# A helical minibinder on methylmalonyl-CoA epimerase: residue-level notes on the interface

## The acidic strand and its surroundings

One glutamate in a strand of methylmalonyl-CoA epimerase stands out at this site, because two basic residues of the starting minibinder pair with it at once. Prolines, aromatic residues and two aspartates lie around it. Every structure here is a computed model, and each design's binding is judged only in silico, from a model's score of the interface; nothing is measured.

Target sequence: MAPTQPNASSTANTATFLGNPMEICLVTRDYKRTISGLHALGVGPWRCYTFSPANTTNQTYRGQSSAFTLRVCFAELSPTMVYEVIQPVSGPNIFQEYLDAHGEGVHHIAYDMNGIPFEERVKKFEERGFVMSQGGSWMGKNHFAFFETEERTGTCFETYEFPADWDYPEPEEWFPQAP

Starting binder sequence: DLDKMTLEELKAESKKVLKKMAEMPQSSKYNMAMHFLRRKRAMPKDREILRKALEVVRNIADGDDFSIDDFERVR

The glutamate is the target's Glu76, and the residues that pair with it are the binder's Arg39 and Lys40. Both sit on helix 2, which supplies most of the interface. On the same helix, Phe36 rests against the target's Pro79, while Arg41 pairs with Asp167, as does Lys15 from helix 1. In each step, mutations are made in the best design so far, called the reference.

## The Gly115 loop

Step 1 makes p.Asn31Gln. Asn31, on helix 2, sits against the target's Gly115. The mutant is a better predicted binder and becomes the reference. Gln31 keeps Gly115 and adds contact with Asp112, although the binder's Met32 loses its contact with Asn20. The longer polar side chain probably helps by reaching more of this loop.

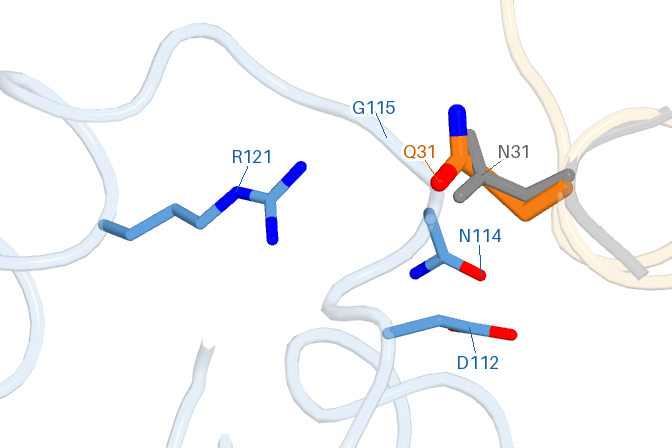
p.Asn31Gln near the target's Asp112, Asn114, Gly115 and Arg121, with the old side chain in gray, the new one in orange and the target in blue. These views use one predicted model apiece and draw its polar contacts as dashes; the description keeps to bonds found in a majority of the models.

Step 2 combines p.Gln26Met, p.Ser27Asp, p.Phe36Ser and p.Arg41Glu. Gln26 lies against Gly115, Ser27 only grazes Asn114, Phe36 covers Pro79, and Arg41 forms a salt bridge with Asp167. The combination is a much poorer predicted binder, so the reference stays. The model offers no reliable placement for the mutant, leaving no new contacts to read. One likely contributor is Glu41, whose negative charge would face the target's negative Asp167.

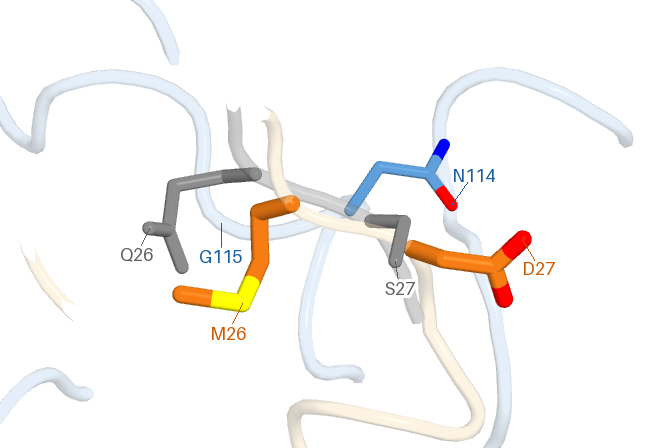
p.Gln26Met and p.Ser27Asp near the target's Asn114 and Gly115, with the variant laid onto the earlier design's pose.

## Helix 2 between Phe162 and Glu76

Step 3 introduces p.Leu18Val, p.His35Tyr, p.Arg39Glu and p.Ala42Pro. Leu18, on helix 1, has slight contact with Ala164. His35 touches Met22 and Phe162, and Ala42 touches Tyr168. Arg39 does the most: it lies along Glu76 and Val82, pairs with Glu76, and hydrogen-bonds to the backbone of Pro79. With all four changed, the design is a much poorer predicted binder, and the reference is kept. Again there is no trustworthy pose. Glu39 would probably repel Glu76, but the four effects cannot be separated.

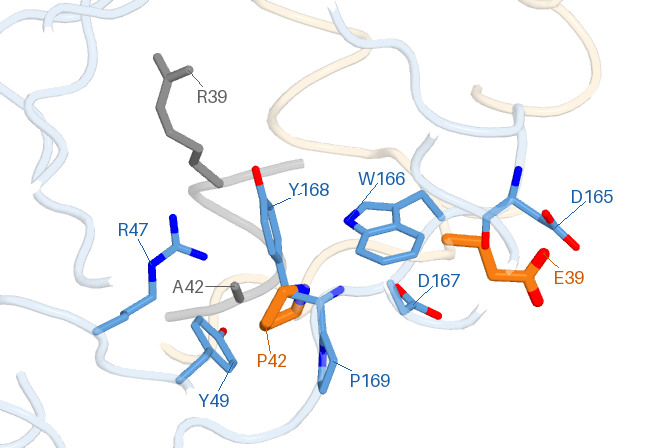
p.Arg39Glu and p.Ala42Pro near the target's Arg47, Asp165, Asp167 and Tyr168, with the variant laid onto the earlier design's pose.

Step 4 tests p.Lys40Asn alone. Lys40 holds a salt bridge with Glu76. Its replacement gives a much poorer predicted binder, and the reference does not change. Asn40 makes no lasting contact with the target, while Lys19 gains one with Asp165. The likely reason is the loss of a positive charge beside Glu76, which the neighboring Arg39 does not appear to make up for.

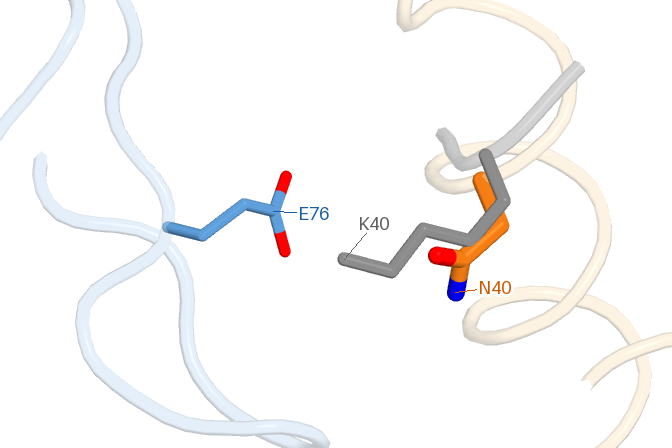
p.Lys40Asn near the target's Glu76.

Step 5 brings together p.Gln31Leu, p.His35Leu, p.Phe36Val and p.Phe71Leu. Gln31 touches Asp112 and Gly115, His35 touches Met22 and Phe162, and both phenylalanines, one on helix 2 and one on helix 4, lie against Pro79. This more aliphatic version is a much poorer predicted binder; the reference remains in place. Leu31, Leu35 and Val36 keep their predecessors' partners, and Leu71 has only marginal contact with Pro79 and Thr80. Elsewhere, Gln26 leaves Gly115, Arg38 leaves Phe162, and Arg39 loses its salt bridge with Glu76. That lost charge pairing may account for part of the drop, though no single mutation can be blamed.

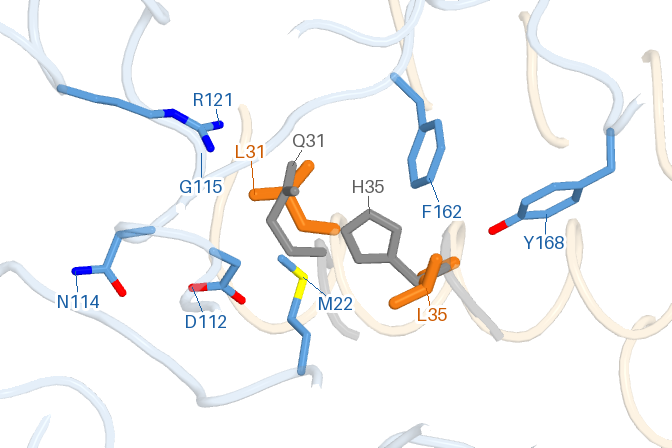
p.Gln31Leu and p.His35Leu near the target's Met22, Asp112, Gly115 and Phe162.

Step 6 pairs p.Ser27Asn with p.Arg39Lys. Ser27 has only a weak contact with Asn114, while Arg39 has the packing, salt bridge and hydrogen bond described above. The result is a poorer predicted binder, though not drastically so, and the reference holds. Lys39 still lies along Glu76 and Val82 and still bonds to the backbone of Pro79, but its salt bridge is gone. Asn27 finds no stable partner. Around them, Lys19 gains Asp165 and Gln31 gains Asn114, while Ala22 loses Ala164 and Gln26 loses Gly115. Ser28 now bonds to Asn20 through its backbone instead of its side chain. The missing ion pair is a plausible cause, with a share for Asn27 not excluded.

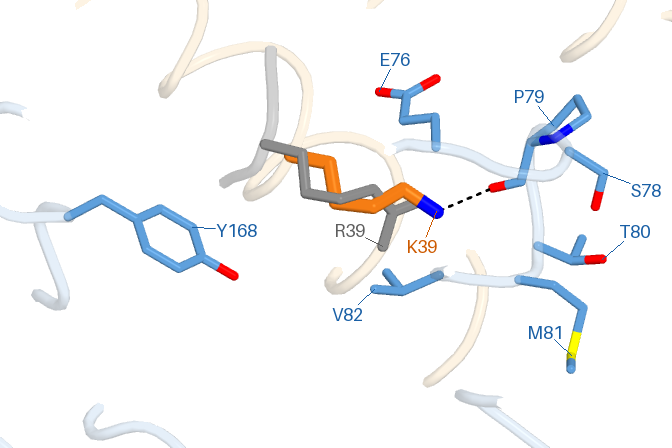
p.Arg39Lys near the target's Glu76, Pro79, Val82 and Tyr168.

## The Pro79 patch

Step 7 joins p.Asp64Gly to p.Phe71Leu. Asp64 is in a loop with no settled target contact, and Phe71 lies against Pro79. Together they give a better predicted binder, which becomes the reference. Leu71 stays on Pro79, Gly64 touches nothing steadily, and Met32 regains Asn20. These contacts hardly explain the gain or divide the credit; they suggest only that a smaller hydrophobic side chain can also serve Pro79.

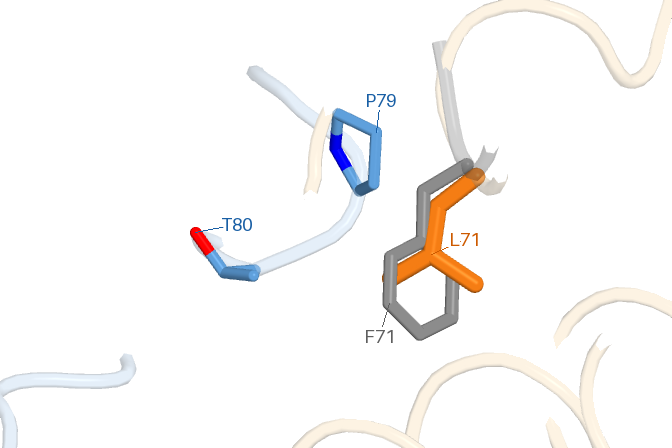
p.Phe71Leu near the target's Pro79 and Thr80.

Step 8 applies p.Phe36Glu and p.Glu72Gln. Phe36 and Glu72, on helices 2 and 4, both contact Pro79. The pair is a much poorer predicted binder, and the reference carries on. No dependable pose emerges. Putting a charged group where a hydrophobic ring met proline is the probable problem, although this step alone does not clear Gln72.

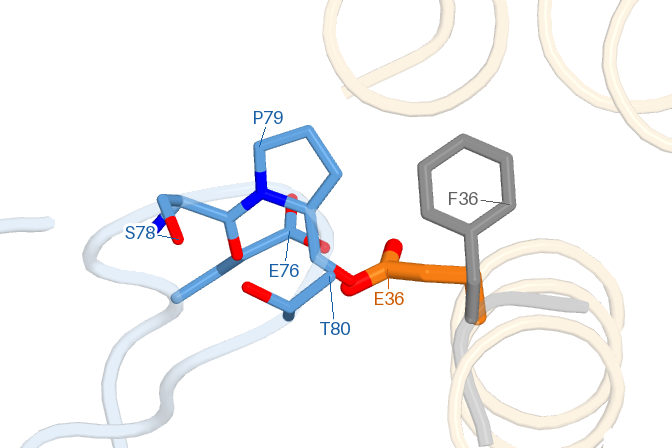
p.Phe36Glu near the target's Glu76, Ser78, Pro79 and Thr80, with the variant laid onto the earlier design's pose.

## From Phe162 to Asn20

Step 9 makes p.Gln31Asn and p.His35Asn. Gln31 spans Asp112 and Gly115; His35 spans Met22 and Phe162. The double mutant is an equivalent predicted binder, so the reference is retained. Asn31 keeps only Asp112 and Asn35 only Phe162, while Arg38 gains a hydrogen bond to the backbone of Pro163. That new bond may offset the lost packing.

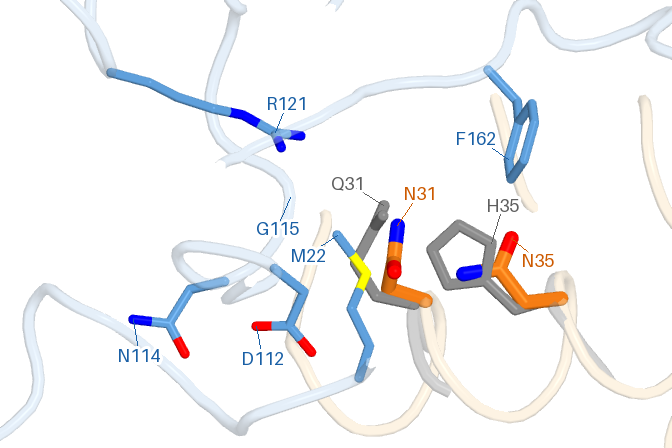
p.Gln31Asn and p.His35Asn near the target's Met22, Asp112, Gly115 and Phe162.

Step 10 changes p.Ser28Tyr and p.Met32Gln. Ser28 hydrogen-bonds to Asn20 and Asp112, and Met32 packs against Asn20 and Thr80. The outcome is a much poorer predicted binder, and the reference stands. Tyr28 lies against Asn20 and bonds to it through its backbone, but the link to Asp112 is lost. Gln32 keeps both of Met32's partners and adds a hydrogen bond to Asn20. Gln31 gains Asn114 as Gln26 loses Gly115. Tyrosine's bulk may be too much where serine fits, but Gln32 changed as well.

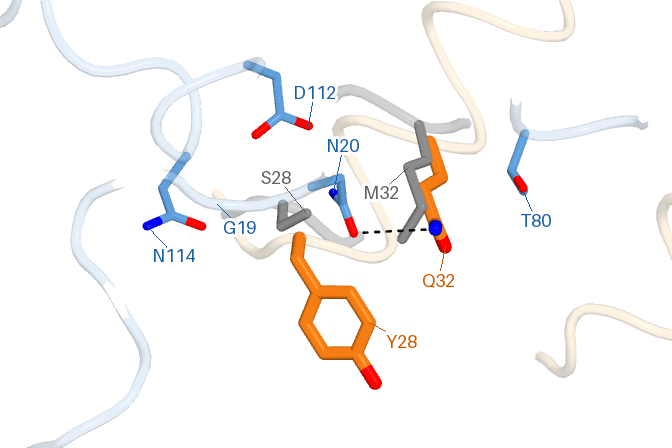
p.Ser28Tyr and p.Met32Gln near the target's Asn20, Thr80 and Asp112.

## Charged and polar edges

Step 11 sets p.Ser27Arg beside p.Arg41Tyr. Ser27 brushes Asn114, and Arg41 pairs with Asp167. This is a much poorer predicted binder; the reference is unchanged. The mutant has no credible pose. Tyrosine lacks the positive charge that Asp167 meets in Arg41, a likely part of the loss, but Arg27 cannot be ruled out.

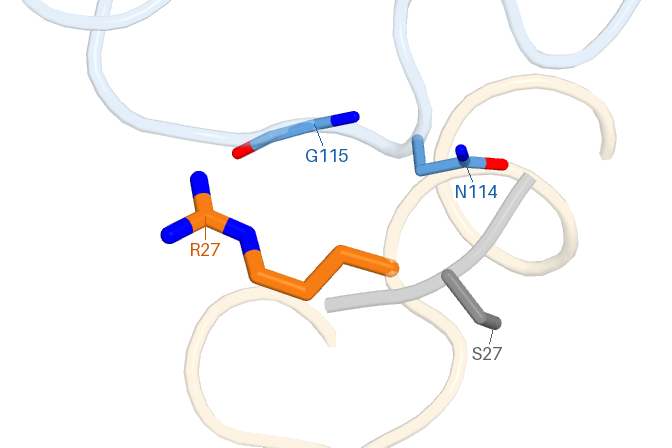
p.Ser27Arg near the target's Asn114 and Gly115, with the variant laid onto the earlier design's pose.

Step 12 isolates p.Glu72Gln, at the helix 4 residue that touches Pro79. The mutant is a comparable predicted binder, and the reference is kept. Gln72 still rests on Pro79, so the negative charge seems dispensable here.

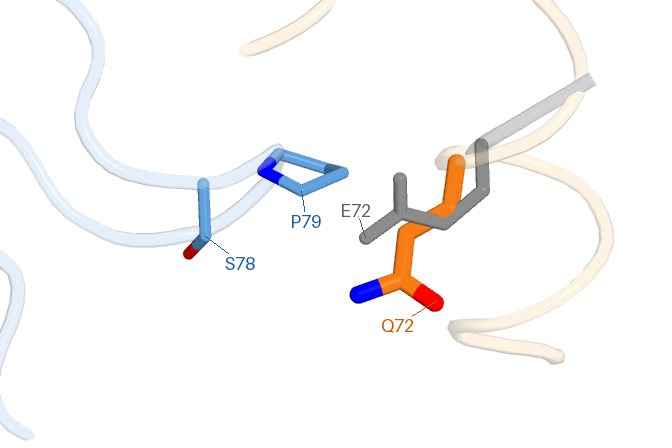
p.Glu72Gln near the target's Ser78 and Pro79.

Step 13 couples p.Leu18Arg with p.Arg39Gly. Leu18 has its slight contact with Ala164, and Arg39 its cluster around Glu76, Pro79 and Val82. The design is a much poorer predicted binder, leaving the reference as it was. No firm pose is available. Glycine has no side chain to pair with Glu76, which probably matters, though Arg18 may contribute.

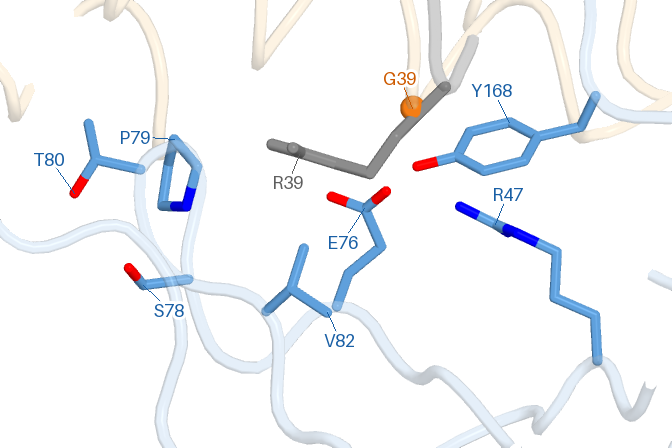
p.Arg39Gly near the target's Glu76, Pro79, Val82 and Tyr168.

## Asn20, Thr80 and the Trp174 edge

Step 14 tries p.Ser28Arg with p.Phe66Tyr. Ser28 bonds to Asn20 and Asp112, while Phe66, in a loop, scarcely meets Thr80. The pair is a poorer predicted binder, and the reference persists. Arg28 bonds to Asn20 through both backbone and side chain and packs against it, but gives up Asp112. Tyr66 has no steady partner. His35 moves from Phe162 to Asp112, Gln31 gains Asn114, Gln26 loses Gly115, and Leu71 loses Pro79. The larger residue at 28 may disturb its neighbors.

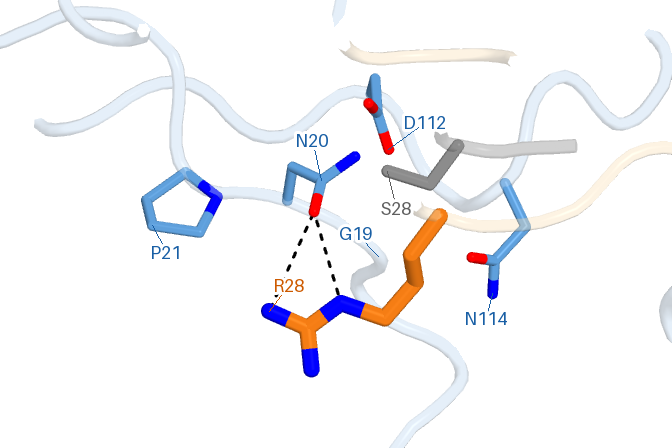
p.Ser28Arg near the target's Gly19, Asn20, Asp112 and Asn114.

Step 15 takes p.Phe66Tyr by itself, with the same faint contact to Thr80 at stake. It is neither a better nor a poorer predicted binder, and the reference stays. Tyr66 makes no lasting contact, and little was there to lose. This points to Arg28 as the likelier source of the previous step's decline.

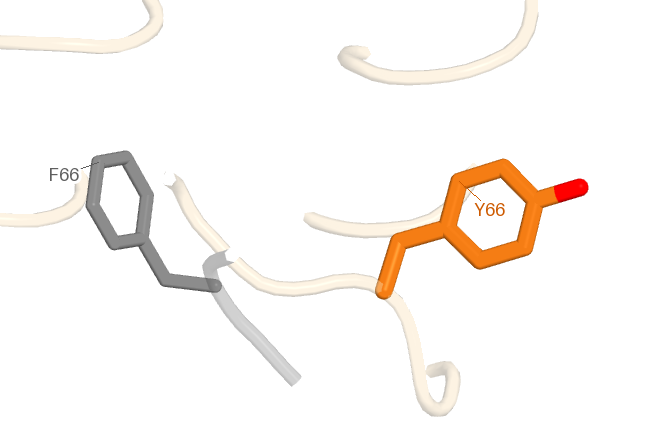
p.Phe66Tyr, with the old binder laid onto the new pose and no target residue close enough to be drawn.

Step 16 assembles p.Met32Gln, p.His35Asn, p.Met43Tyr and p.Phe66Tyr. Met32 touches Asn20 and Thr80, His35 touches Met22 and Phe162, Met43 touches Pro179, and Phe66 barely reaches Thr80. The combination is a better predicted binder and becomes the reference. Gln32 keeps Thr80, Asn35 keeps Phe162, and Tyr66 has no stable contact. Tyr43 covers both Trp174 and Pro179. Nearby, Pro44 gains Ala178, Lys45 forms a backbone-to-backbone hydrogen bond with Pro179, and Arg38 bonds to the backbone of Pro163. Tyr43's aromatic contact with Trp174 is a plausible source of the gain, but the mutations are not separated.

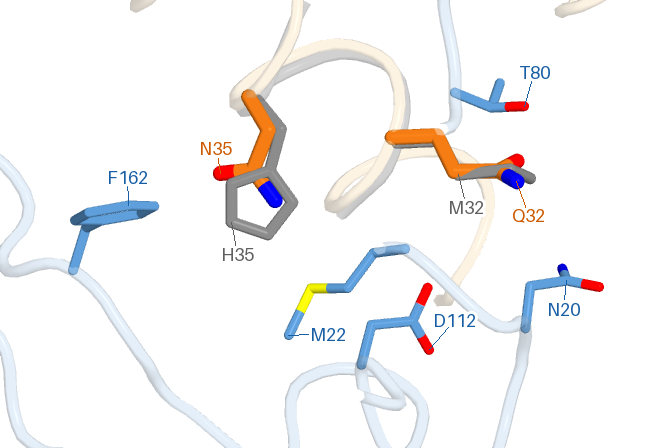
p.Met32Gln and p.His35Asn near the target's Asn20, Met22, Thr80 and Phe162.

## The assembled interface

The reference from step 16 is the best design overall, and a far better predicted binder than the starting one.

Final binder sequence: DLDKMTLEELKAESKKVLKKMAEMPQSSKYQQAMNFLRRKRAYPKDREILRKALEVVRNIADGGDYSIDDLERVR

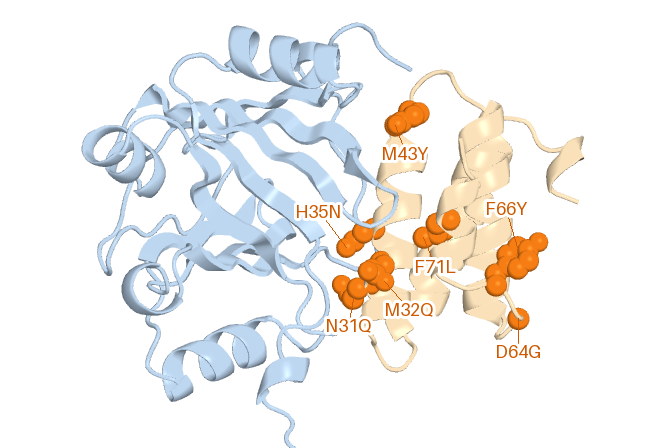
The whole final complex, with the target in pale blue, the binder in pale orange and the side chains that differ from the start as orange spheres.

## What this target wants from a binder

The predictions favor a basic stretch on helix 2. Arginine suits position 39, where lysine, glycine and glutamate all appear in poorer designs. Lysine at 40 has the clearest support, since changing it alone is costly. Position 41 seems to need a positive charge for Asp167, though its replacements were never tested alone.

Pro79 calls for hydrophobic cover. Phenylalanine at 36 looks worth keeping; serine, valine and glutamate there occur only in much poorer combinations. Leucine is acceptable at 71, and position 72 tolerates loss of its charge.

Toward Asp112 and Asn20, a small serine at 28 appears preferable to tyrosine or arginine. Glutamine at 31 is favored over asparagine in the starting context, yet asparagine is tolerated later alongside Asn35. Asparagine also works at 35, and glutamine at 32 is compatible with the best design. Near Trp174 and Pro179, tyrosine at 43 is promising but unproven alone.

What to avoid, on these predictions, is negative charge facing Glu76 or Asp167, loss of the basic residues that pair with them, and bulk at position 28.